Side-chain edits in a minibinder against a RelE/ParE family toxin

The target was a type II toxin-antitoxin system RelE/ParE family toxin from Oxalobacteraceae.

Target sequence: MARLVVLKSAAADFKELRSDFQARHAAAPCEQFTSDFRQLFADLKAYPDGGAPIEAARDLGLDVRQRLCHDIRVVYHHDRAHGIVYIRMFLPTRRDFLSHLTARILRPDF

Starting binder sequence: SEEEEFLRRARAIYAEFREELRRVMGDYAALRAFKPRLLAVIAAIKAEAERKGLDSEEARQIKQKFDEMALLVVLLLQRLRREGGISEDDDDQ

Backbone model:
């Protein structure tokens, strides 16, 4: 079972997306949202290779994968050498992945 | 310390590569030439960290930032090839 680490920027993404979901939905769907992501994180710890690989990362020797939950793309890296799953990004599926990654990397670190 | 010096250098190199990437990201030929230089630096940084036993969270974070930049470069090249009608065979070499 792998250890799960959520990067700071990914945690911030998730908080914003959860808040947006809560603003649009009643309590029961919000409870289901929370439960579904808790289960997804448990699944990633037990089966880190269960997500769909990002083929571009394979050329780099990186095991970067994605899972979908509530129309949110969860992008993660499996560090096999250390037994760690790093959650790198949470992104609505309607957002362009490359544009989002570009903005993230080229933004000043401040 | 040895780790502090490593992190300072790695962060400075990252900033330099980020600024160059900003300049070349829309130019396929320049971006194609940028990629192998980035990959060489990533390999060198990882090898130095391994040799020196640098495995702190901060050392892992800077290596992950470099990996993320490499992923962006590959995706940008794929996007530009598709939009320009450039064959992947033309990239071979």
């Amino acid at each position: 079972m792998a250890r799960l680490v959520v990067l700071k920027s990914a945690a911030a993404d998730f908080k914003e997306l959860r808040s947006d979901f809560q603003a649009r939905h009643a309590a029961a769907p919000c409870e289901q949202f929370t439960s579904d992501f808790r289960q997804l994180f448990a699944d990633l710890k037990a089966y880190p290779d269960g997500g769909a690989p990002i083929e571009a990362a394979r050329d780099l020797g990186l095991d970067v994968r994605q899972r979908l939950c509530h129309d949110i793309r969860v992008v993660y890296h499996h560090d096999r050498a250390h037994g760690i799953v790093y959650i790198r990004m949470f992104l609505p599926t309607r957002r362009d992945f490359l544009s989002h990654l570009t903005a993230r990397i080229l933004r000043p670190d401040f | 310390s040895e780790e502090e010096e490593f992190l300072r250098r790695a962060r400075a190199i990252y900033a330099e590569f980020r600024e160059e990437l900003r300049r070349v990201m829309g130019d396929y030929a320049a971006l194609r030439a940028f990629k192998p230089r980035l990959l060489a630096v990533i390999a060198a940084i990882k090898a130095e960290a391994e040799r020196k036993g640098l495995d702190s969270e901060e050392a892992r974070q800077i290596k992950q930032k470099f990996d993320e930049m490499a992923l962006l470069v590959v995706l940008l090249l794929q996007r530009l090839r598709r939009e320009g009608g450039i064959s992947e065979d033309d990239d071979d070499q």

Every structure and every effect on binding described here was predicted by computation, not measured.

The first mutant combined R60Q, K65T, A70L and V74R, and was predicted to bind far more weakly than the starting design, which remained the incumbent. All four sites lay in the binder's third helix. Arg60 had sat near the like charge of target Arg3, Lys65 had formed a salt bridge with target Asp109, and Ala70 and Val74 had rested against target Leu60, the valine also reaching target Ala56. The mutant could not be placed reliably. Bulk and charge on that nonpolar patch may have been responsible, but no single edit could be blamed.

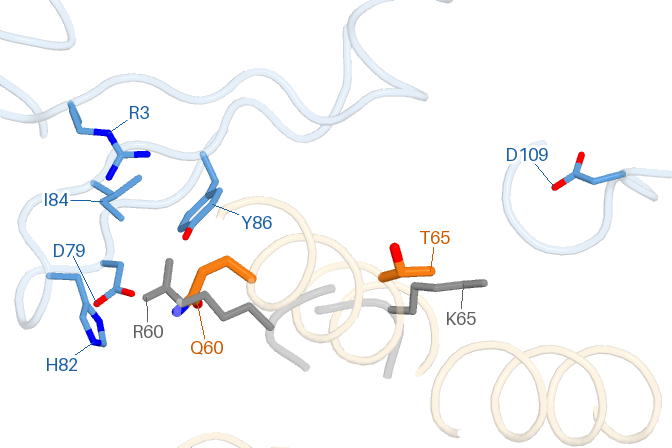
R60Q and K65T are shown with target Arg3, His82, Tyr86 and Asp109, with old side chains in gray, new ones in orange and target residues in blue. These views use one predicted model apiece and draw its polar contacts as dashes; only those that persist from model to model count as bonds in the text.

E68D left predicted binding about the same. In the third helix, the binder's Glu68 had lain against target Leu101 and Ile105 and paired with target Arg104. The shorter aspartate paired with target Arg88 instead, while binder Arg60 gained a hydrogen bond to target Tyr86. Gains and losses apparently balanced, and the edit was not kept.

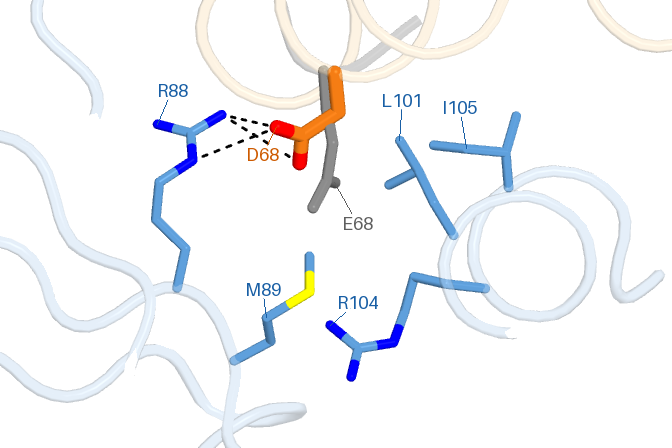
E68D is shown with target Arg88, Leu101, Arg104 and Ile105.

With R18I, M69W, L75T and R79F together, the modelled interface deteriorated sharply. Arg18, in the binder's first helix, had engaged target Leu106, Asp109 and the backbone of Arg107. In the third helix, Met69 had grazed target Ile105, Leu75 had covered target Ala56, Phe97 and Leu98, and Arg79 had paired with target Asp96. No dependable binding geometry emerged, so the cost of removing charges could not be separated from that of reshaping the nonpolar face.

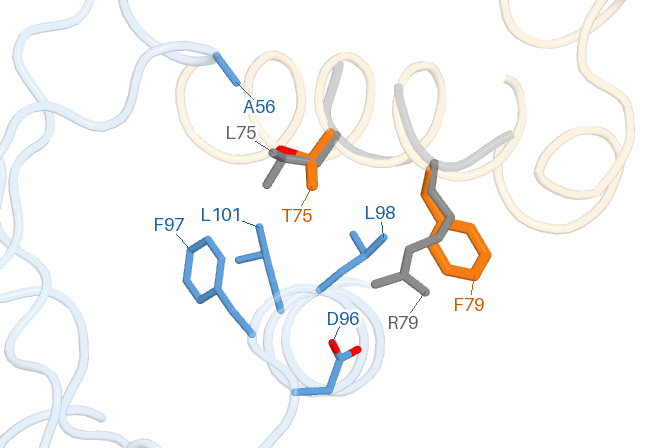
L75T and R79F, with the mutant laid onto the earlier design's pose, are shown with target Ala56, Asp96, Phe97 and Leu98.

Q78R was predicted to improve binding. Near the end of the binder's third helix, Gln78 had made only glancing contact with target Ala56. Arginine lay against that alanine and formed a salt bridge with target Asp59, suggesting that a long, positive side chain suited this acidic edge of the site. The mutant became the incumbent.

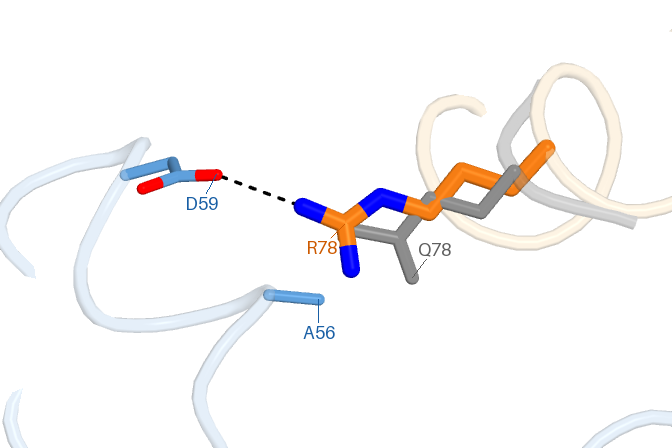
Q78R is shown with target Ala56 and Asp59.

D67E made no appreciable difference to predicted binding. The longer acid, midway along the third helix, kept the contact with target Leu62 and added a salt bridge to target Arg88. Nearby, however, binder Gln64 left target Tyr86 for other partners and binder Glu68 lost target Leu101, which may have offset the gain. The incumbent stayed.

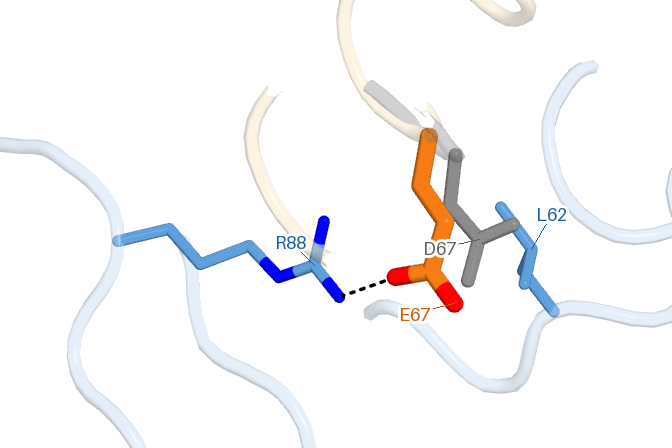
D67E is shown with target Leu62 and Arg88.

The Q61E mutant was predicted to bind about as tightly as the incumbent. Early in the binder's third helix, Gln61 had scarcely reached target Leu7, whereas glutamate lay against target Lys8 and hydrogen-bonded to its backbone. Other contacts came and went, with binder Asp55 losing its hydrogen bond to target His82. The edit was not retained.

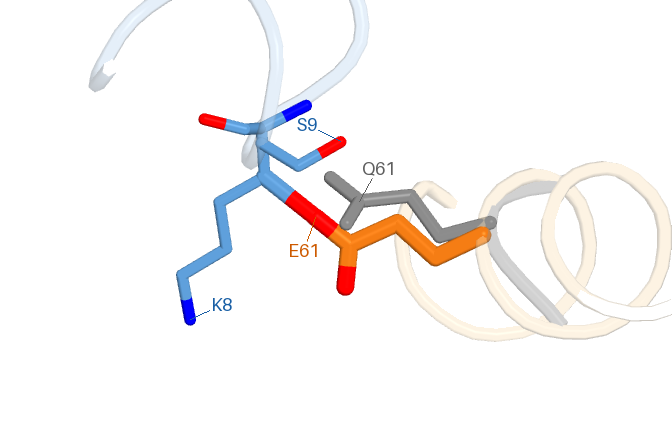
Q61E, with the old binder laid onto the new pose, is shown with target Lys8 and Ser9.

L21E was predicted to impair binding severely. Leu21, in the binder's first helix, had rested on target Leu106. The glutamate met target Ile105 instead, the binder shifted, and its Arg18 and Arg22 also lost their hold on Leu106. A carboxylate is costly to shield from water, so it probably could not take over the leucine's nonpolar contact.

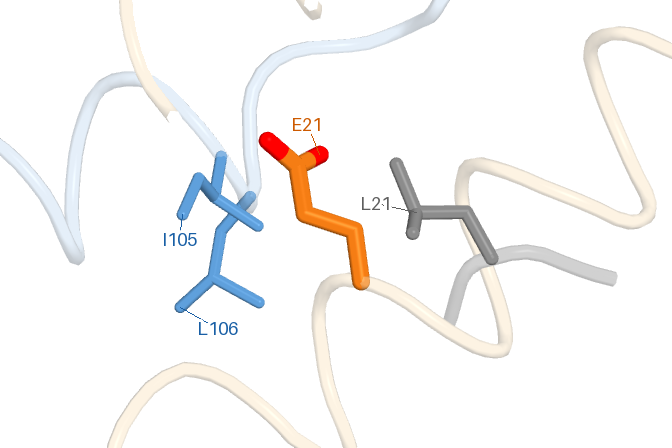
L21E is shown with target Ile105 and Leu106.

The modelled interface deteriorated greatly with R78F. Phenylalanine preserved the contact with target Ala56 but could not replace the arginine's salt bridge to target Asp59, and the binder moved on the target. Together with the earlier glutamine, this suggested that position 78 benefited from positive charge more than from nonpolar contact alone.

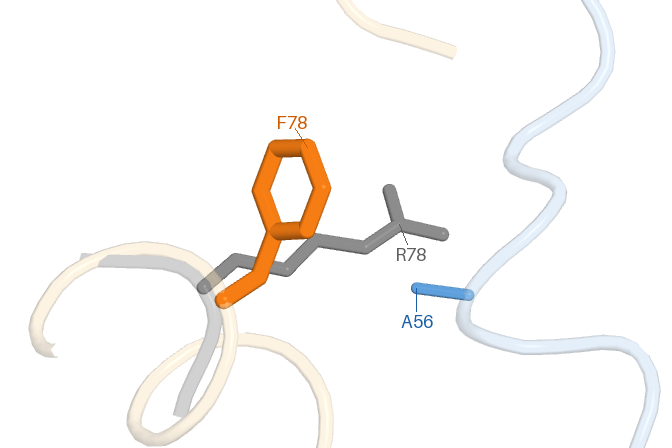
R78F, with the old binder laid onto the new pose, is shown with target Ala56.

M69R gave a mutant predicted to bind much more weakly. The binder's Met69 had only brushed target Ile105, and arginine made similarly faint contact with target Ile105 and Asp109. Yet the binder shifted, and its Arg22 and Met25 lost interactions with target Leu106. The contacts at position 69 itself did not explain so large an effect.

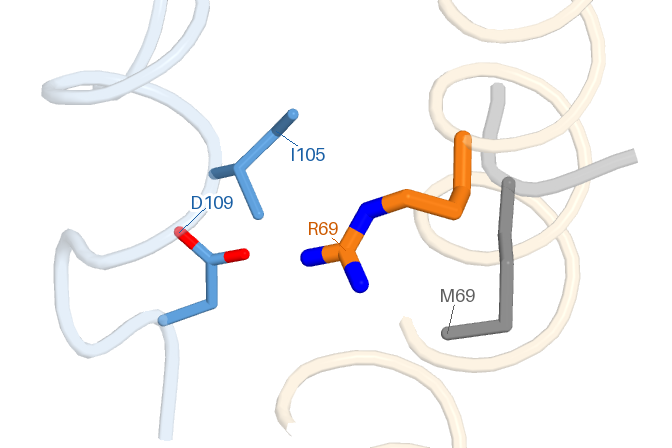
M69R is shown with target Ile105 and Asp109.

The combination of R18M, K65A, L72K and R79E was predicted to impair binding greatly. In the incumbent, Arg18 had touched target Ile105 and Leu106, Lys65 and Arg79 had paired with target Asp109 and Asp96, and Leu72 had nestled among target Leu101, Thr102 and Ile105. The mutant's position on the target was uncertain. Either the removal of positive charges near target acids or a lysine in a nonpolar seat could have contributed.

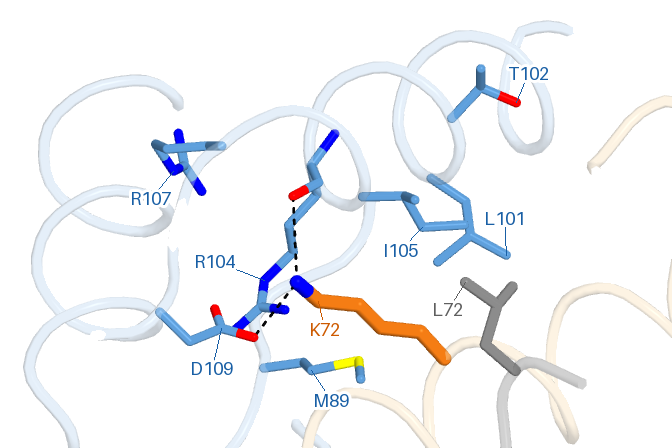
L72K is shown with target Leu101, Thr102 and Ile105.

With M25R, Q61E, Q64F and D67E together, the modelled interface improved. In the binder's third helix, Gln64 had contacted target His77, Tyr86 and Arg88; phenylalanine lay against all of these strand residues and also reached target Leu7. Binder Glu61 hydrogen-bonded to the side chain and backbone of target Ser9, and binder Glu67 paired with target Arg88. In the first helix, Arg25 touched target Thr102 and Leu106 more lightly than methionine had. An aromatic ring plausibly suited the strand surface, and Q61E and D67E had each been neutral alone, but neither Q64F nor M25R was isolated, and the edits may have cooperated. All four passed into the new incumbent.

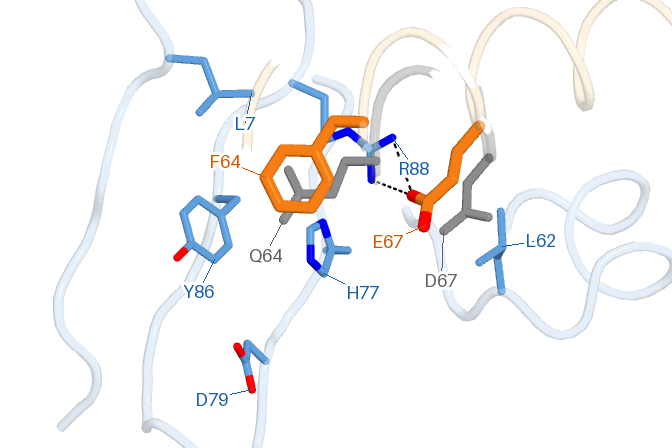
Q64F and D67E are shown with target Leu7, Leu62, His77, Tyr86 and Arg88.

The E68Y mutant was predicted to bind more weakly. In this incumbent, Glu68 had formed salt bridges with target Arg88 and Arg104 and lain against target Met89. Tyrosine added contact with target Leu101 and Ile105 but gave up the charge pairing. The extra nonpolar surface apparently did not make up for losing an acid beside these arginines.

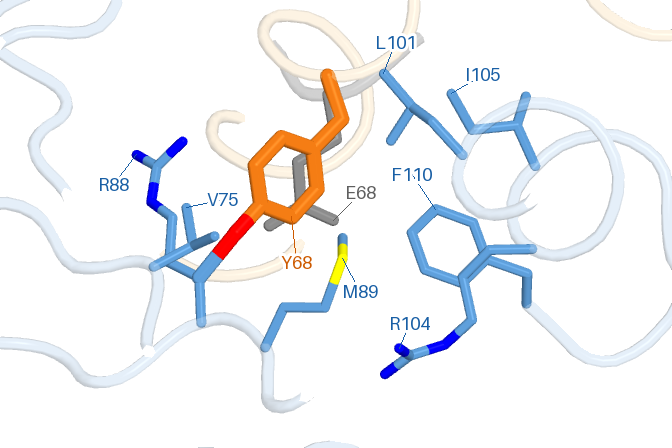
E68Y is shown with target Arg88, Met89, Leu101, Arg104 and Ile105.

E68D, made on the same incumbent, was predicted to improve binding and was carried forward. Aspartate kept the salt bridge to target Arg88 and the contact with target Met89, though not the bridge to target Arg104. Elsewhere, binder Arg25 settled against target Thr102, binder Met69 met target Ile105, and binder Leu71 exchanged target Phe97 for Ile54. The shorter acid may have let the helices seat better. Since this edit had been neutral in the starting design, its value appeared to depend on the edits acquired in between.

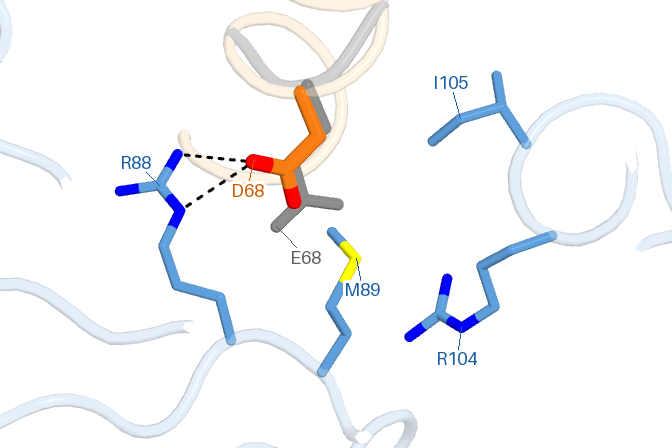
E68D is shown with target Arg88, Met89, Arg104 and Ile105.

After E61H, the modelled interface deteriorated. The binder's Glu61 had lain along target Leu7 and Lys8 and hydrogen-bonded to the backbone and side chain of target Ser9. Histidine retained only the Leu7 contact. A carboxylate is a good acceptor for backbone amides and hydroxyls at the start of a helix, which probably explained the preference.

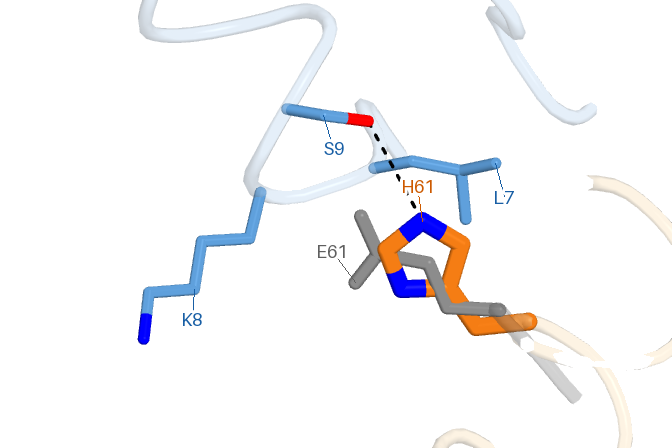
E61H is shown with target Leu7, Lys8 and Ser9.

Predicted binding was essentially unchanged by E58D. Near the start of the binder's third helix, either acid formed a salt bridge with target Lys8, whose flexible side chain could presumably accommodate both lengths. The incumbent kept Glu58.

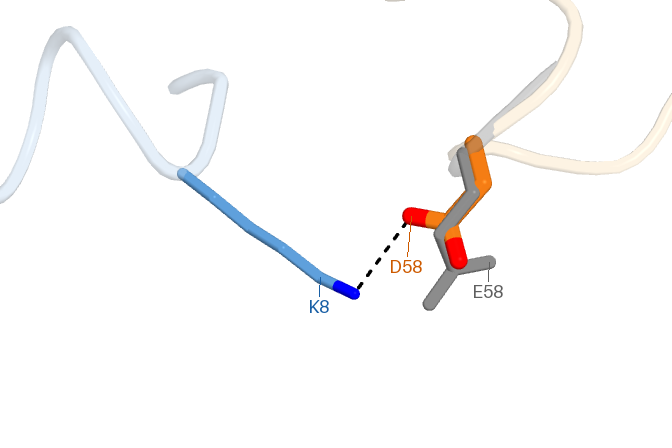
E58D is shown with target Lys8.

L72R yielded a mutant predicted to bind far more weakly. The binder's Leu72 had fitted against target Leu101, Thr102 and Ile105. Arginine traded Thr102 for target Met89, while binder Arg18 lost its interactions with target Leu106, Arg107 and Asp109. A long, charged side chain in this largely nonpolar seat seemed to disturb the first helix too, a reading consistent with the earlier mutant containing L72K.

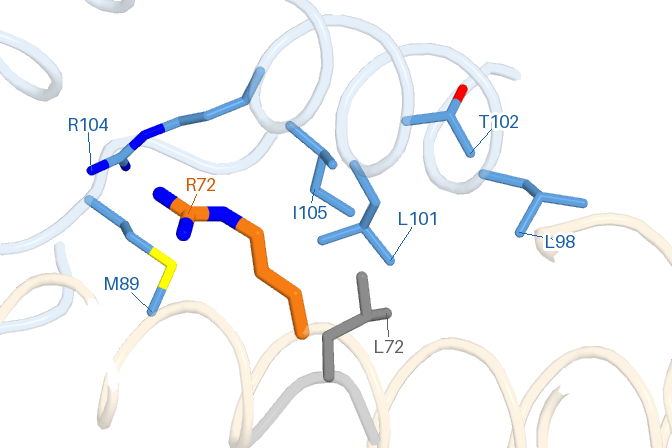
L72R is shown with target Met89, Leu101, Thr102 and Ile105.

The best design overall carried M25R, Q61E, Q64F, D67E, E68D and Q78R, and was predicted to bind far more tightly than the starting design, through a confidently modelled interface.

Final binder sequence: SEEEEFLRRARAIYAEFREELRRVRGDYAALRAFKPRLLAVIAAIKAEAERKGLDSEEAREIKFKFEDMALLVVLLLRRLRREGGISEDDDDQ

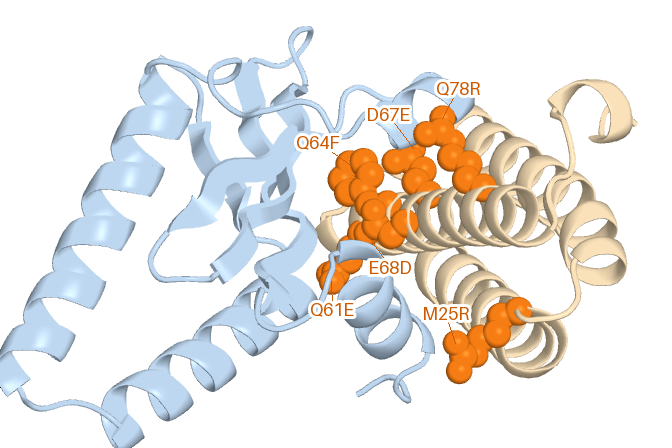
The whole final complex is shown with the target in pale blue, the binder in pale orange and the side chains that differ from the start as orange spheres.

The predictions favored a binder with a nonpolar core along its third helix. Ala70, Leu71, Leu72, Val74, Leu75 and Leu76 covered the target helices bearing Ala56 and Leu60 on one side and Phe97 to Ile105 on the other. From the first helix, Leu21 covered target Leu106, while Arg18 and Arg22 hydrogen-bonded to the nearby target backbone. Phenylalanine at binder position 64 lay on the target's strands, although its separate contribution was not established.

Around that core, the predictions favored complementary polar groups on the binder: arginine at 78 for target Glu55 and Asp59, glutamate over histidine at 61 for target Ser9, either acid at 58 for target Lys8, and acids at 67 and 68 for target Arg88, with aspartate preferred at 68 in the final setting. They argued against charge in place of binder Leu21 or Leu72, arginine in place of Met69, and aromatic rings at 68 or 78, where a ring came at the price of a salt bridge.